User: The site on DNA polymerase III subunit chi from Pseudomonas aeruginosa mixes aromatic side chains with acidic loops. How does a 77-residue minibinder cover the rings while accommodating the charges beside them?

Target: MTRVDFYVIPSADPSARLQVACRLAEKAWRQGMQVYLHCADEAQRSELDGRLWSFRGEAFIPHSLAEEDAEAPVALGLGEPPGNHRDLLINLTLEAPGFVPNFSRVAELVVEEPAIRQAARDKFRFYREQGYPLQDHRLPRI

Starting binder: NPSEAELVAAAKKIRSDAKAKNDAGEMTEELAVEFLGKIRDVKNALEPEMPEAKAQYIEVKAMLIRIYVPVWPEANQ

This is the structural model for those sequences.
């Protein structure tokens, strides 16, 4: 059964989600997981791609755009994931995608920005109504 | 500004050099990261009107990732 984790970030800046997304993707990859980063638009995906290239300086988080290399352990996409990515979905969009059940875990990232916060409440209700195990994590200031 | 032909040549050299190191059993994680840095330079110089250079970047990056992620001999034990 897919487990859903909400990460509550003490920031009003929408880009704070990108930093947390990189940390989650790195941790998951080091545990042997195939990760899909579901991006809202091309500008967000491009920014996230750049952050992943230089996230730690000493190591590379092996990533690619999903349509460029579907076998990369961390894939970035705007739509449906490659078939290989089933371990962790990191959702950077305002909606719960239809492919949520394909994944073992889903990470939702919440900031204090009003539209993101409202979408997070709507998604939390939706996941609860569908019967997904839910947990929220309140992150320290970053 | 590099031309598309120059970027294609750069990507092909990265591929050839990385393949040579890997086939010789000389690839290390640090060296693979260096090759990834070089292919990132190609990516950063791409312009929208360079489809051949983009295709080379995609191919070479995919090859480098497969060398980097758990295709090490010890990872396959």
């Amino acid at each position: 059964m897919t487990r859903v984790d909400f990460y509550v970030i003490p920031s009003a800046d929408p880009s704070a989600r990108l930093q947390v997304a990189c940390r989650l993707a790195e941790k998951a990859w080091r545990q042997g997981m195939q990760v899909y980063l579901h991006c809202a638009d091309e500008a967000q995906r491009s920014e996230l791609d750049g952050r992943l290239w230089s996230f730690r300086g000493e190591a590379f988080i092996p990533h690619s755009l999903a349509e460029e290399d579907a076998e990369a352990p961390v894939a970035l996409g705007l739509g449906e994931p490659p078939g290989n990515h089933r371990d962790l979905l990191i959702n950077l969009t305002l909606e719960a995608p239809g492919f949520v059940p394909n994944f073992s875990r889903v990470a939702e990232l919440v900031v204090e920005e009003p539209a993101i916060r409202q979408a997070a409440r709507d998604k939390f209700r939706f996941y609860r109504e569908q019967g997904y195990p839910l947990q929220d994590h309140r992150l320290p200031r970053i | 500004n590099p031309s598309e032909a120059e970027l294609v040549a750069a990507a092909k050299k990265i591929r050839s050099d990385a393949k040579a190191k890997n086939d010789a059993g000389e690839m290390t994680e640090e060296l693979a990261v260096e090759f990834l840095g070089k292919i990132r330079d190609v990516k950063n110089a791409l312009e929208p009107e360079m489809p051949e250079a983009k295709a080379q970047y995609i191919e070479v990056k995919a090859m480098l990732i497969r060398i980097y992620v758990p295709v090490w001999p010890e990872a396959n034990q």

Advisor: It starts by using its second and third helices. Binder Leu36, Arg40, Lys61, Ile65 and Tyr68 share out chi's Trp29, Trp53 and Phe60. Lys61 and Tyr68 also hydrogen-bond to the target backbone, while binder Lys43 and Arg66 pair with acids. All structures and binding changes here are computed predictions, unconfirmed by measurement. Each trial makes replacements in the template, the best binder so far.

User: What happens with methionine in place of Tyr57, serine in place of Lys61 and lysine in place of Arg66?

Advisor: A large predicted loss follows, so the template stays. Lys61 originally lies against chi's Trp53 and bonds to its His63 backbone, while Arg66 pairs with chi's Asp69 and Glu71. Serine is probably too short for lysine's job, but the variant cannot be placed reliably, and no single replacement can be blamed.

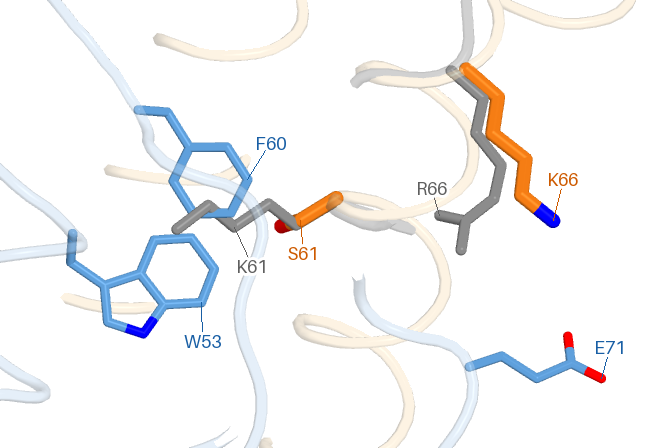
Serine in place of Lys61 and lysine in place of Arg66 near chi's Trp53, Phe60 and Glu71, with the old binder overlaid on the new pose (old side chains gray, new orange, target blue). Dashes in these pictures mark polar contacts in a single prediction; the text follows the consensus of the predictions, so the two can differ.

User: And arginine in place of Lys43?

Advisor: Predicted binding is essentially unchanged, and the template keeps lysine. Both side chains form a salt bridge with chi's Asp49, so either positive group seems to serve. Arginine also touches chi's Trp53, without evident benefit.

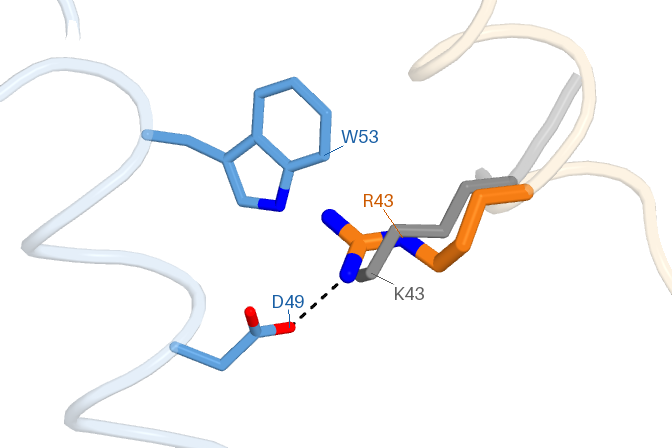
Arginine in place of Lys43, with chi's Asp49 and Trp53.

User: What about phenylalanine in place of Val33, lysine in place of Ile39 and lysine in place of Ala62?

Advisor: The set brings a large predicted loss and is dropped. Phe33 reaches chi's Glu58, Ala59 and Phe60, and Lys62 meets chi's Asp69, where the old residues made only glancing contact. Lys39 has no lasting partner. Meanwhile, binder Lys61 leaves chi's Trp53 and His63 backbone for its Ser64, which may outweigh the added contacts.

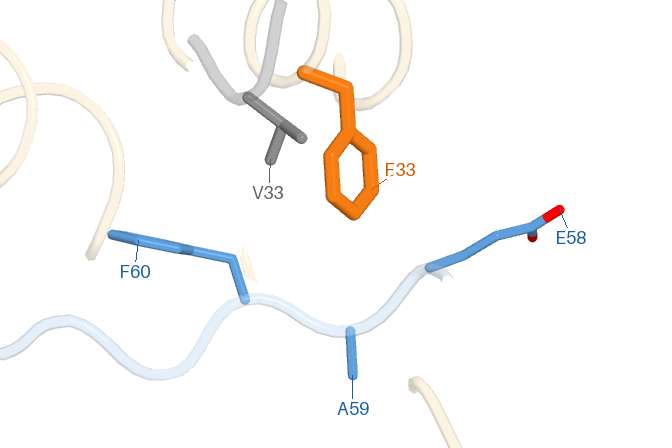
Phenylalanine in place of Val33, with chi's Glu58, Ala59 and Phe60.

User: How do tryptophan in place of Ile58 and asparagine in place of Arg66 fare?

Advisor: The predicted loss is large, leaving the template as it is. Ile58 rests against chi's Glu68, and Arg66 pairs with nearby acids. Added bulk or the missing charge could matter, but there is no dependable model of this complex to distinguish them.

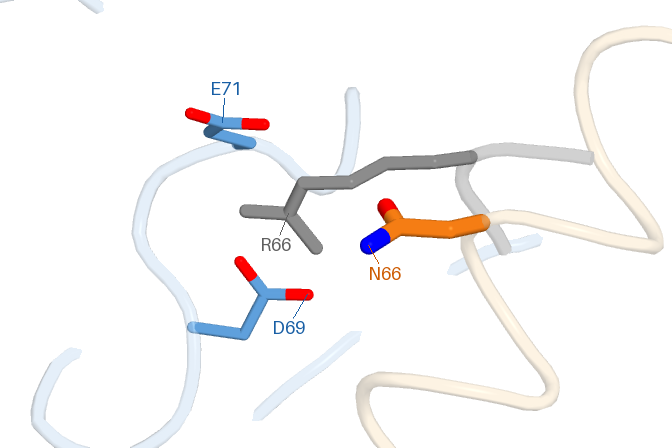
Asparagine in place of Arg66, with chi's Asp69 and Glu71.

User: What comes of lysine in place of Gly37 and tyrosine in place of Trp72?

Advisor: They give a predicted gain, and both enter the template. Neither old residue holds a stable contact. Tyr72 now lies against chi's Trp29 and Arg30 and hydrogen-bonds to the latter, as suits a ring with a polar tip. Lys37 only grazes chi's Gly57, but may steady the helix better than glycine. Their contributions cannot be separated.

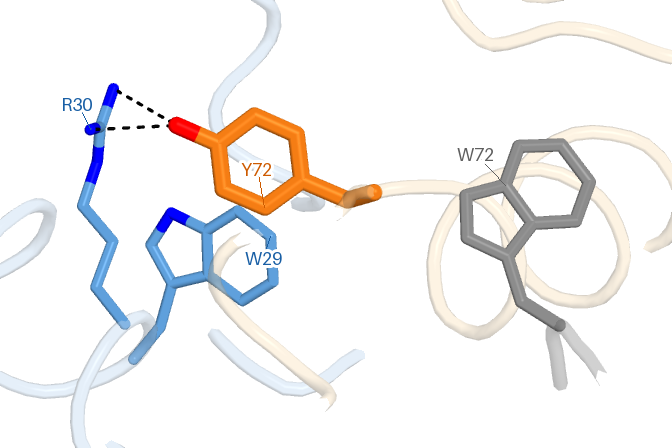
Tyrosine in place of Trp72 beside chi's Trp29 and Arg30, with the old binder overlaid on the new pose.

User: What does phenylalanine in place of Lys61 do?

Advisor: It causes a large predicted loss, so lysine stays. The ring touches chi's Trp53, Phe60, His63 and Ala70, but cannot supply lysine's hydrogen bond to the His63 backbone. The binder shifts, and its Arg66 parts from chi's Asp69. This position appears to need a slender chain ending in a hydrogen-bond donor.

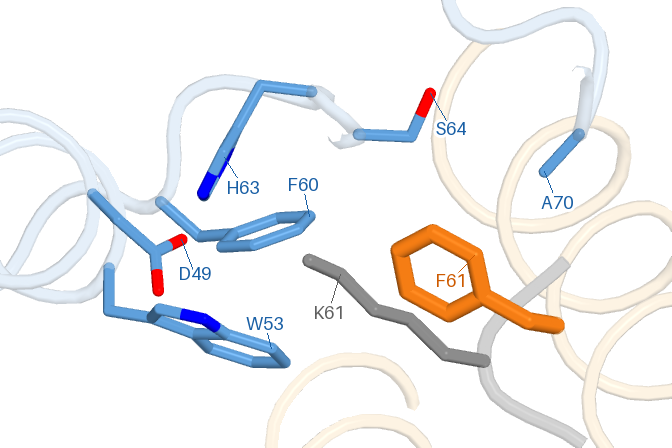
Phenylalanine in place of Lys61, with chi's Trp53, Phe60, His63 and Ala70.

User: Suppose the binder has serine in place of Ala11, leucine in place of Glu29 and serine in place of Pro51?

Advisor: That is a predicted gain, and it becomes the template. Unlike the glutamate, Leu29 settles against chi's Glu58, and binder Val33, Leu36 and Lys37 pick up chi's Phe55. Removing a negative charge near an acidic loop plausibly lets the helix approach. Positions 11 and 51 have no persistent target contact before or after, though indirect effects remain possible.

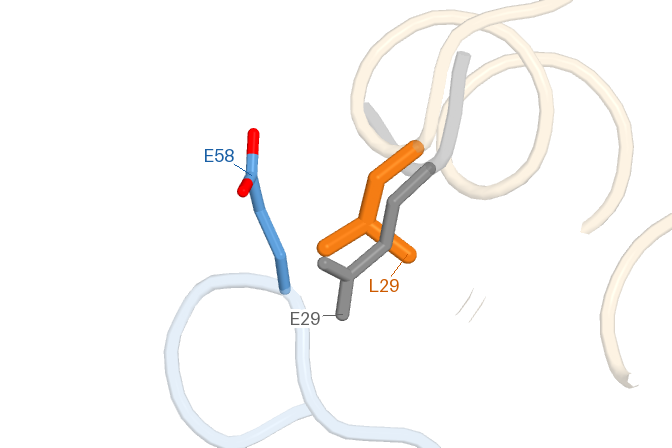
Leucine in place of Glu29, with chi's Glu58.

User: How about leucine in place of Ile39, phenylalanine in place of Tyr57 and leucine in place of Val71?

Advisor: The prediction hardly moves, and the set is not adopted. Position 39 still brushes chi's Trp53, position 57 still leans on that ring, and position 71 remains without a partner. These conservative replacements largely preserve the local chemistry.

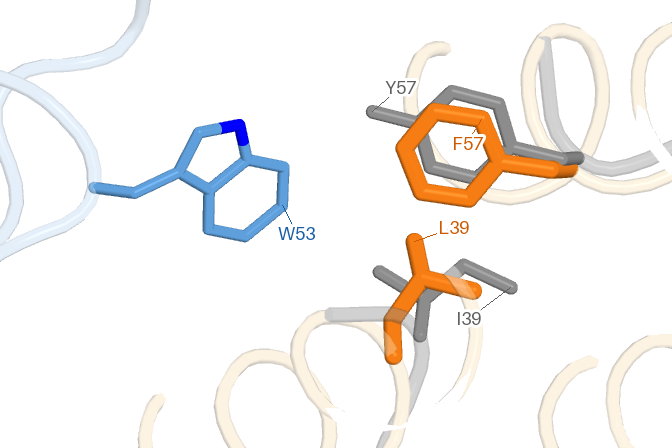
Phenylalanine in place of Tyr57 and leucine in place of Ile39, with chi's Trp53.

User: And tyrosine in place of Leu36?

Advisor: A predicted loss is probable, so leucine remains. Leu36 sits against chi's Phe55 and Phe60, whereas tyrosine meets its Trp53 and Phe60. Binder Val33, Lys37 and Arg40 also leave Phe55. The larger, polar-tipped ring may fit awkwardly among these aromatics.

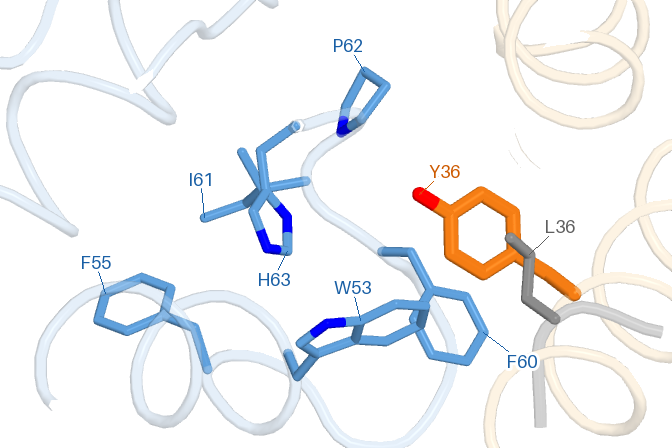
Tyrosine in place of Leu36, with chi's Trp53, Phe55 and Phe60.

User: What follows from lysine in place of Asn44, isoleucine in place of Leu46, arginine in place of Ile58 and lysine in place of Ala62?

Advisor: This trial probably amounts to a predicted loss, and the template stands. Arg58 adds a salt bridge to the existing contact with chi's Glu68, while Lys62 touches chi's Asp69 as alanine does. Positions 44 and 46 stay off the interface. The contacts do not explain the result.

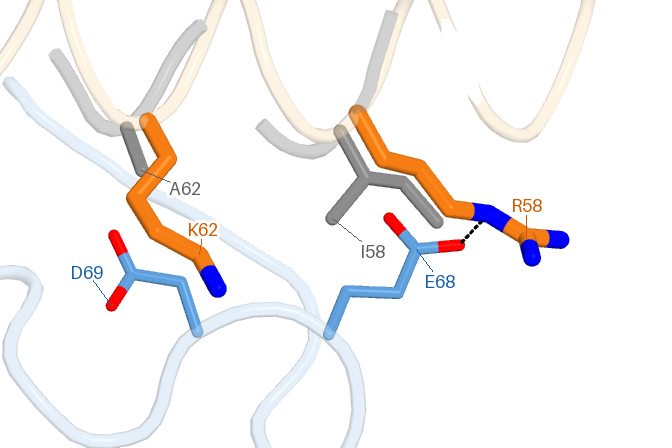
Arginine in place of Ile58 and lysine in place of Ala62, with chi's Glu68 and Asp69.

User: What of histidine in place of Glu30, asparagine in place of Arg66 and lysine in place of Asn76?

Advisor: Predicted binding stays level, so none is kept. His30 turns a like-charge encounter with chi's Glu58 into a hydrogen bond, Asn66 gives up the salt bridge to chi's Asp69, and position 76 remains unengaged. The effects may cancel, or each may be small.

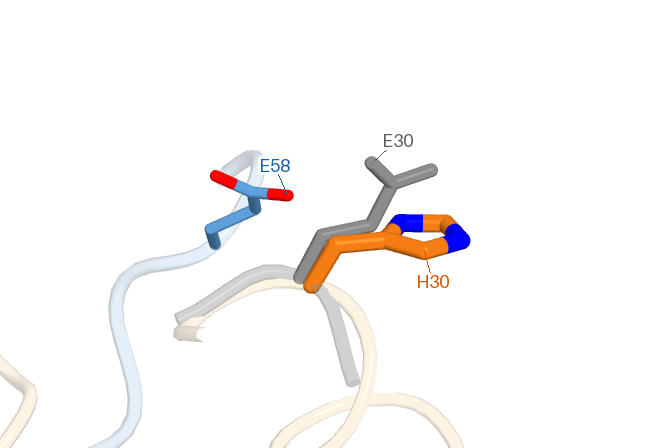
Histidine in place of Glu30, with chi's Glu58.

User: How does isoleucine in place of Leu36 compare?

Advisor: There is no appreciable predicted change, and leucine is retained. Isoleucine keeps contact with chi's Phe60, although it and its neighbors let go of chi's Phe55. Those Phe55 contacts therefore look dispensable, and tyrosine's probable cost here is more likely a matter of bulk or polarity.

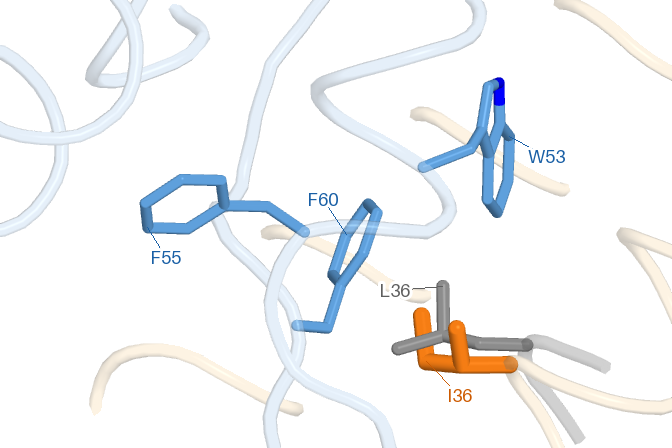
Isoleucine in place of Leu36, with chi's Trp53, Phe55 and Phe60.

User: What about lysine in place of Leu29, arginine in place of Val33 and tryptophan in place of Leu36?

Advisor: Together they produce a predicted loss and are set aside. Leu29 and Val33 both rest on chi's Glu58, but Lys29 disengages and Arg33 merely skims it, with no salt bridge. Trp36 spreads over chi's Trp53, Phe60 and Pro62, while binder Tyr68 loses chi's Trp29. Crowding at position 36 would fit, though this trial does not isolate it.

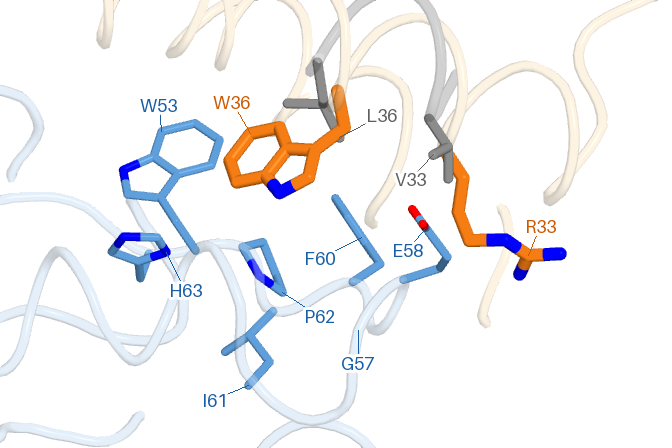
Tryptophan in place of Leu36 and arginine in place of Val33, with chi's Trp53, Glu58, Phe60 and Pro62.

User: What does phenylalanine in place of Lys61 do on the present template?

Advisor: Again the predicted loss is large, and lysine stays. The ring contacts chi's Trp53, His63, Ser64 and Ala70, but the backbone hydrogen bond disappears and the binder moves. Seeing this on both templates strengthens the inference that lysine helps set the binder's position.

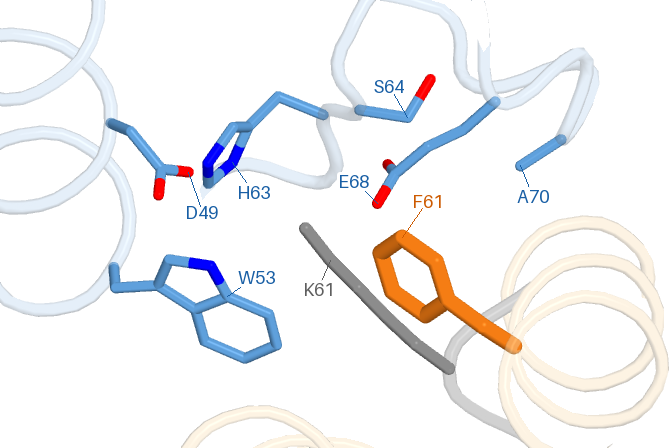
Phenylalanine in place of Lys61, with chi's Trp53, His63, Ser64 and Ala70.

User: And glutamate in place of Leu29, glycine in place of Lys37, aspartate in place of Asn44 and phenylalanine in place of Tyr57?

Advisor: The result is a predicted loss, so the template holds. Position 29 loses chi's Glu58 and position 37 loses chi's Phe55. Phe57 keeps chi's Trp53, and position 44 still has no partner. Glu29 and Gly37 undo parts of earlier predicted gains, suggesting renewed charge repulsion or a looser helix.

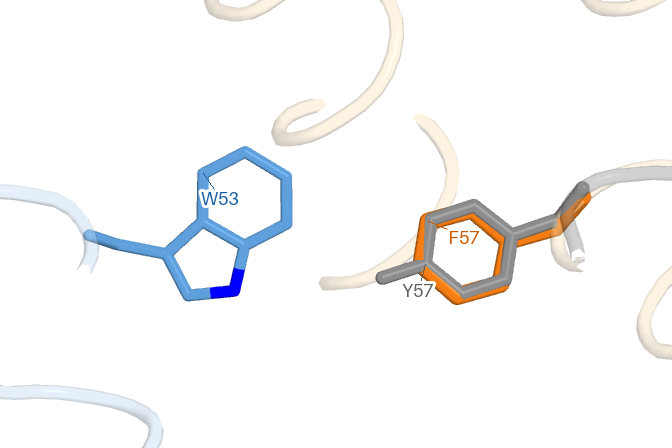
Phenylalanine in place of Tyr57, with chi's Trp53.

User: What happens with lysine in place of Ala5, leucine in place of Ile39, phenylalanine in place of Tyr57 and alanine in place of Pro70?

Advisor: A predicted gain carries all four into the template. Leu39 still grazes chi's Trp53 and Phe57 still rests on it, while positions 5 and 70 stay off the target. Elsewhere, binder Lys54 pairs with chi's Glu68, and binder Ile65 reaches chi's Phe60 and Ala72. Leu39 and Phe57 made little difference alongside Leu71, which hints at a role for Lys5 or Ala70. Removing proline could regularize the third helix, but that is inference.

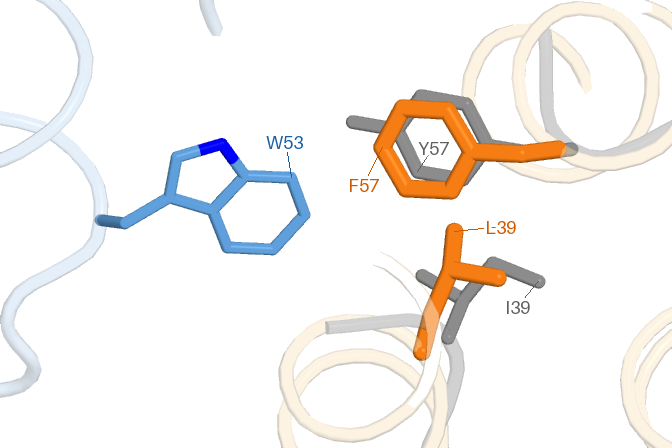
Phenylalanine in place of Tyr57 and leucine in place of Ile39, beside chi's Trp53.

User: And lysine in place of Pro73?

Advisor: It yields a slight predicted gain and joins the template. Neither residue has a settled target contact. Binder Ile65 trades chi's Phe60 for its His63, and binder Tyr68 loses chi's Pro62, which offers no clear explanation. Lysine restores the backbone hydrogen-bond donor that proline lacks, so the helix itself may benefit.

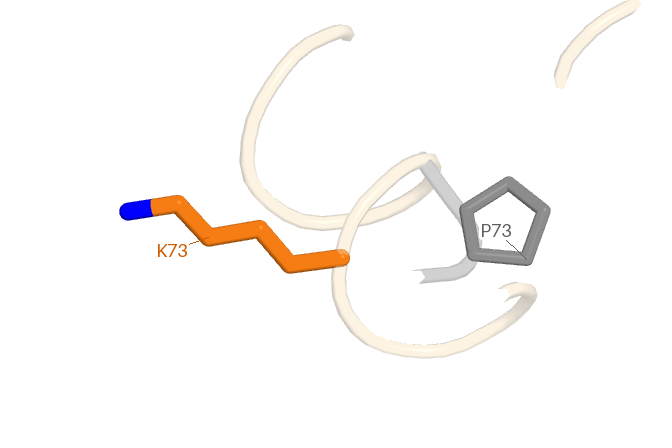
Lysine in place of Pro73, with no target residue near enough to draw.

User: How do isoleucine in place of Arg40, leucine in place of Ile65 and leucine in place of Tyr68 fare?

Advisor: They bring a predicted loss and are not kept. Ile40 still touches chi's Trp53 and Phe55 but lacks arginine's bond to the Trp53 backbone. Leu65 exchanges chi's His63 and Ala72 for its Phe60. Leu68 gives up tyrosine's contact with chi's Trp29 and the hydrogen bonds to chi's backbone at Glu58 and Phe60. Nonpolar contact may be a poor substitute for some of these bonds.

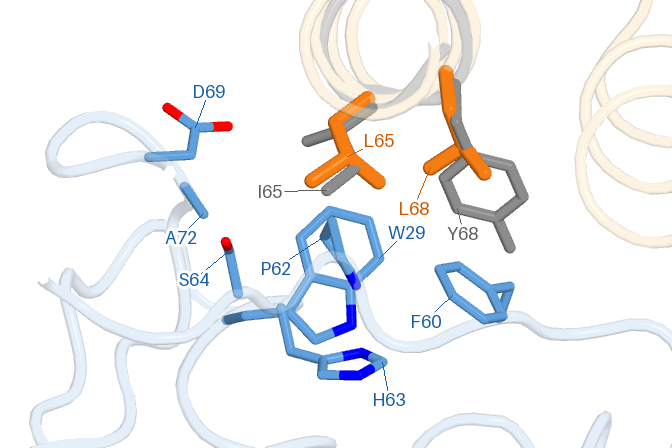
Leucine in place of Ile65 and leucine in place of Tyr68, with chi's Trp29, Phe60, Pro62, His63 and Ala72.

User: What about valine in place of Arg40?

Advisor: Predicted binding is about the same, and the template keeps arginine. Valine preserves contact with chi's Trp53 and Phe55 without the backbone bond, while binder Lys61 gains a salt bridge to chi's Asp49. Arginine's bond thus seems optional, pointing to position 68 or 65 for the preceding predicted loss.

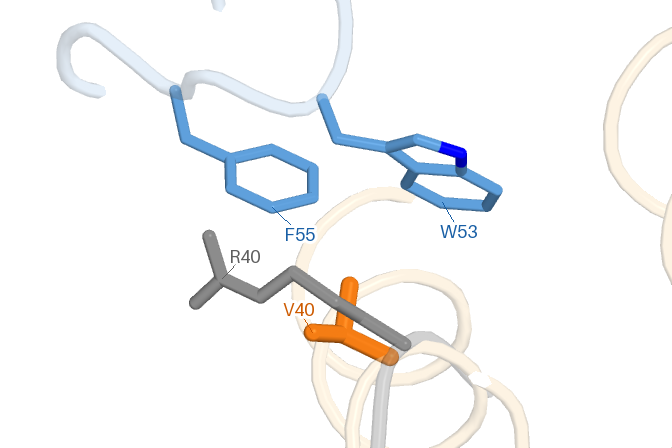
Valine in place of Arg40, with chi's Trp53 and Phe55.

User: Which design comes out best overall?

Advisor: It is the template carrying Lys5, Ser11, Leu29, Lys37, Leu39, Ser51, Phe57, Ala70, Tyr72 and Lys73. It shows a large predicted gain over the start, with a confidently modelled interface.

Final binder: NPSEKELVAASKKIRSDAKAKNDAGEMTLELAVEFLKKLRDVKNALEPEMSEAKAQFIEVKAMLIRIYVAVYKEANQ

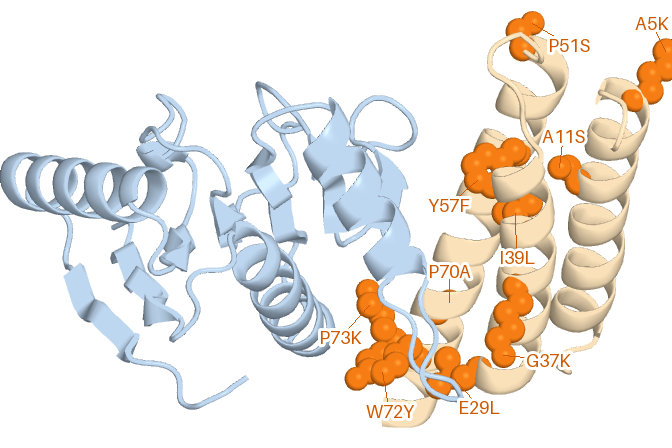
The whole final complex, with the target pale blue, the binder pale orange and side chains that differ from the start as orange spheres.

User: What does this target want from a binder?

Advisor: The predictions favor a helical face that covers chi's aromatics and hydrogen-bonds to its backbone. Binder Lys61 has the clearest support, lying along chi's Trp53 and bonding to its His63. Tyrosines at binder positions 68 and 72 appear to suit the region around chi's Trp29, and leucine at binder position 29 suits the approach to chi's Glu58, though that evidence comes from combined replacements. Position 36 favors a medium aliphatic side chain, position 40 accepts arginine or valine, and position 43 takes lysine or arginine.

The predictions argue against phenylalanine at binder position 61 and, less firmly, against large rings at 36, an acid at 29, and glycine or proline in the contacting helices at 37, 70 and 73. They give no general reward for adding positive charge opposite chi's acidic loops.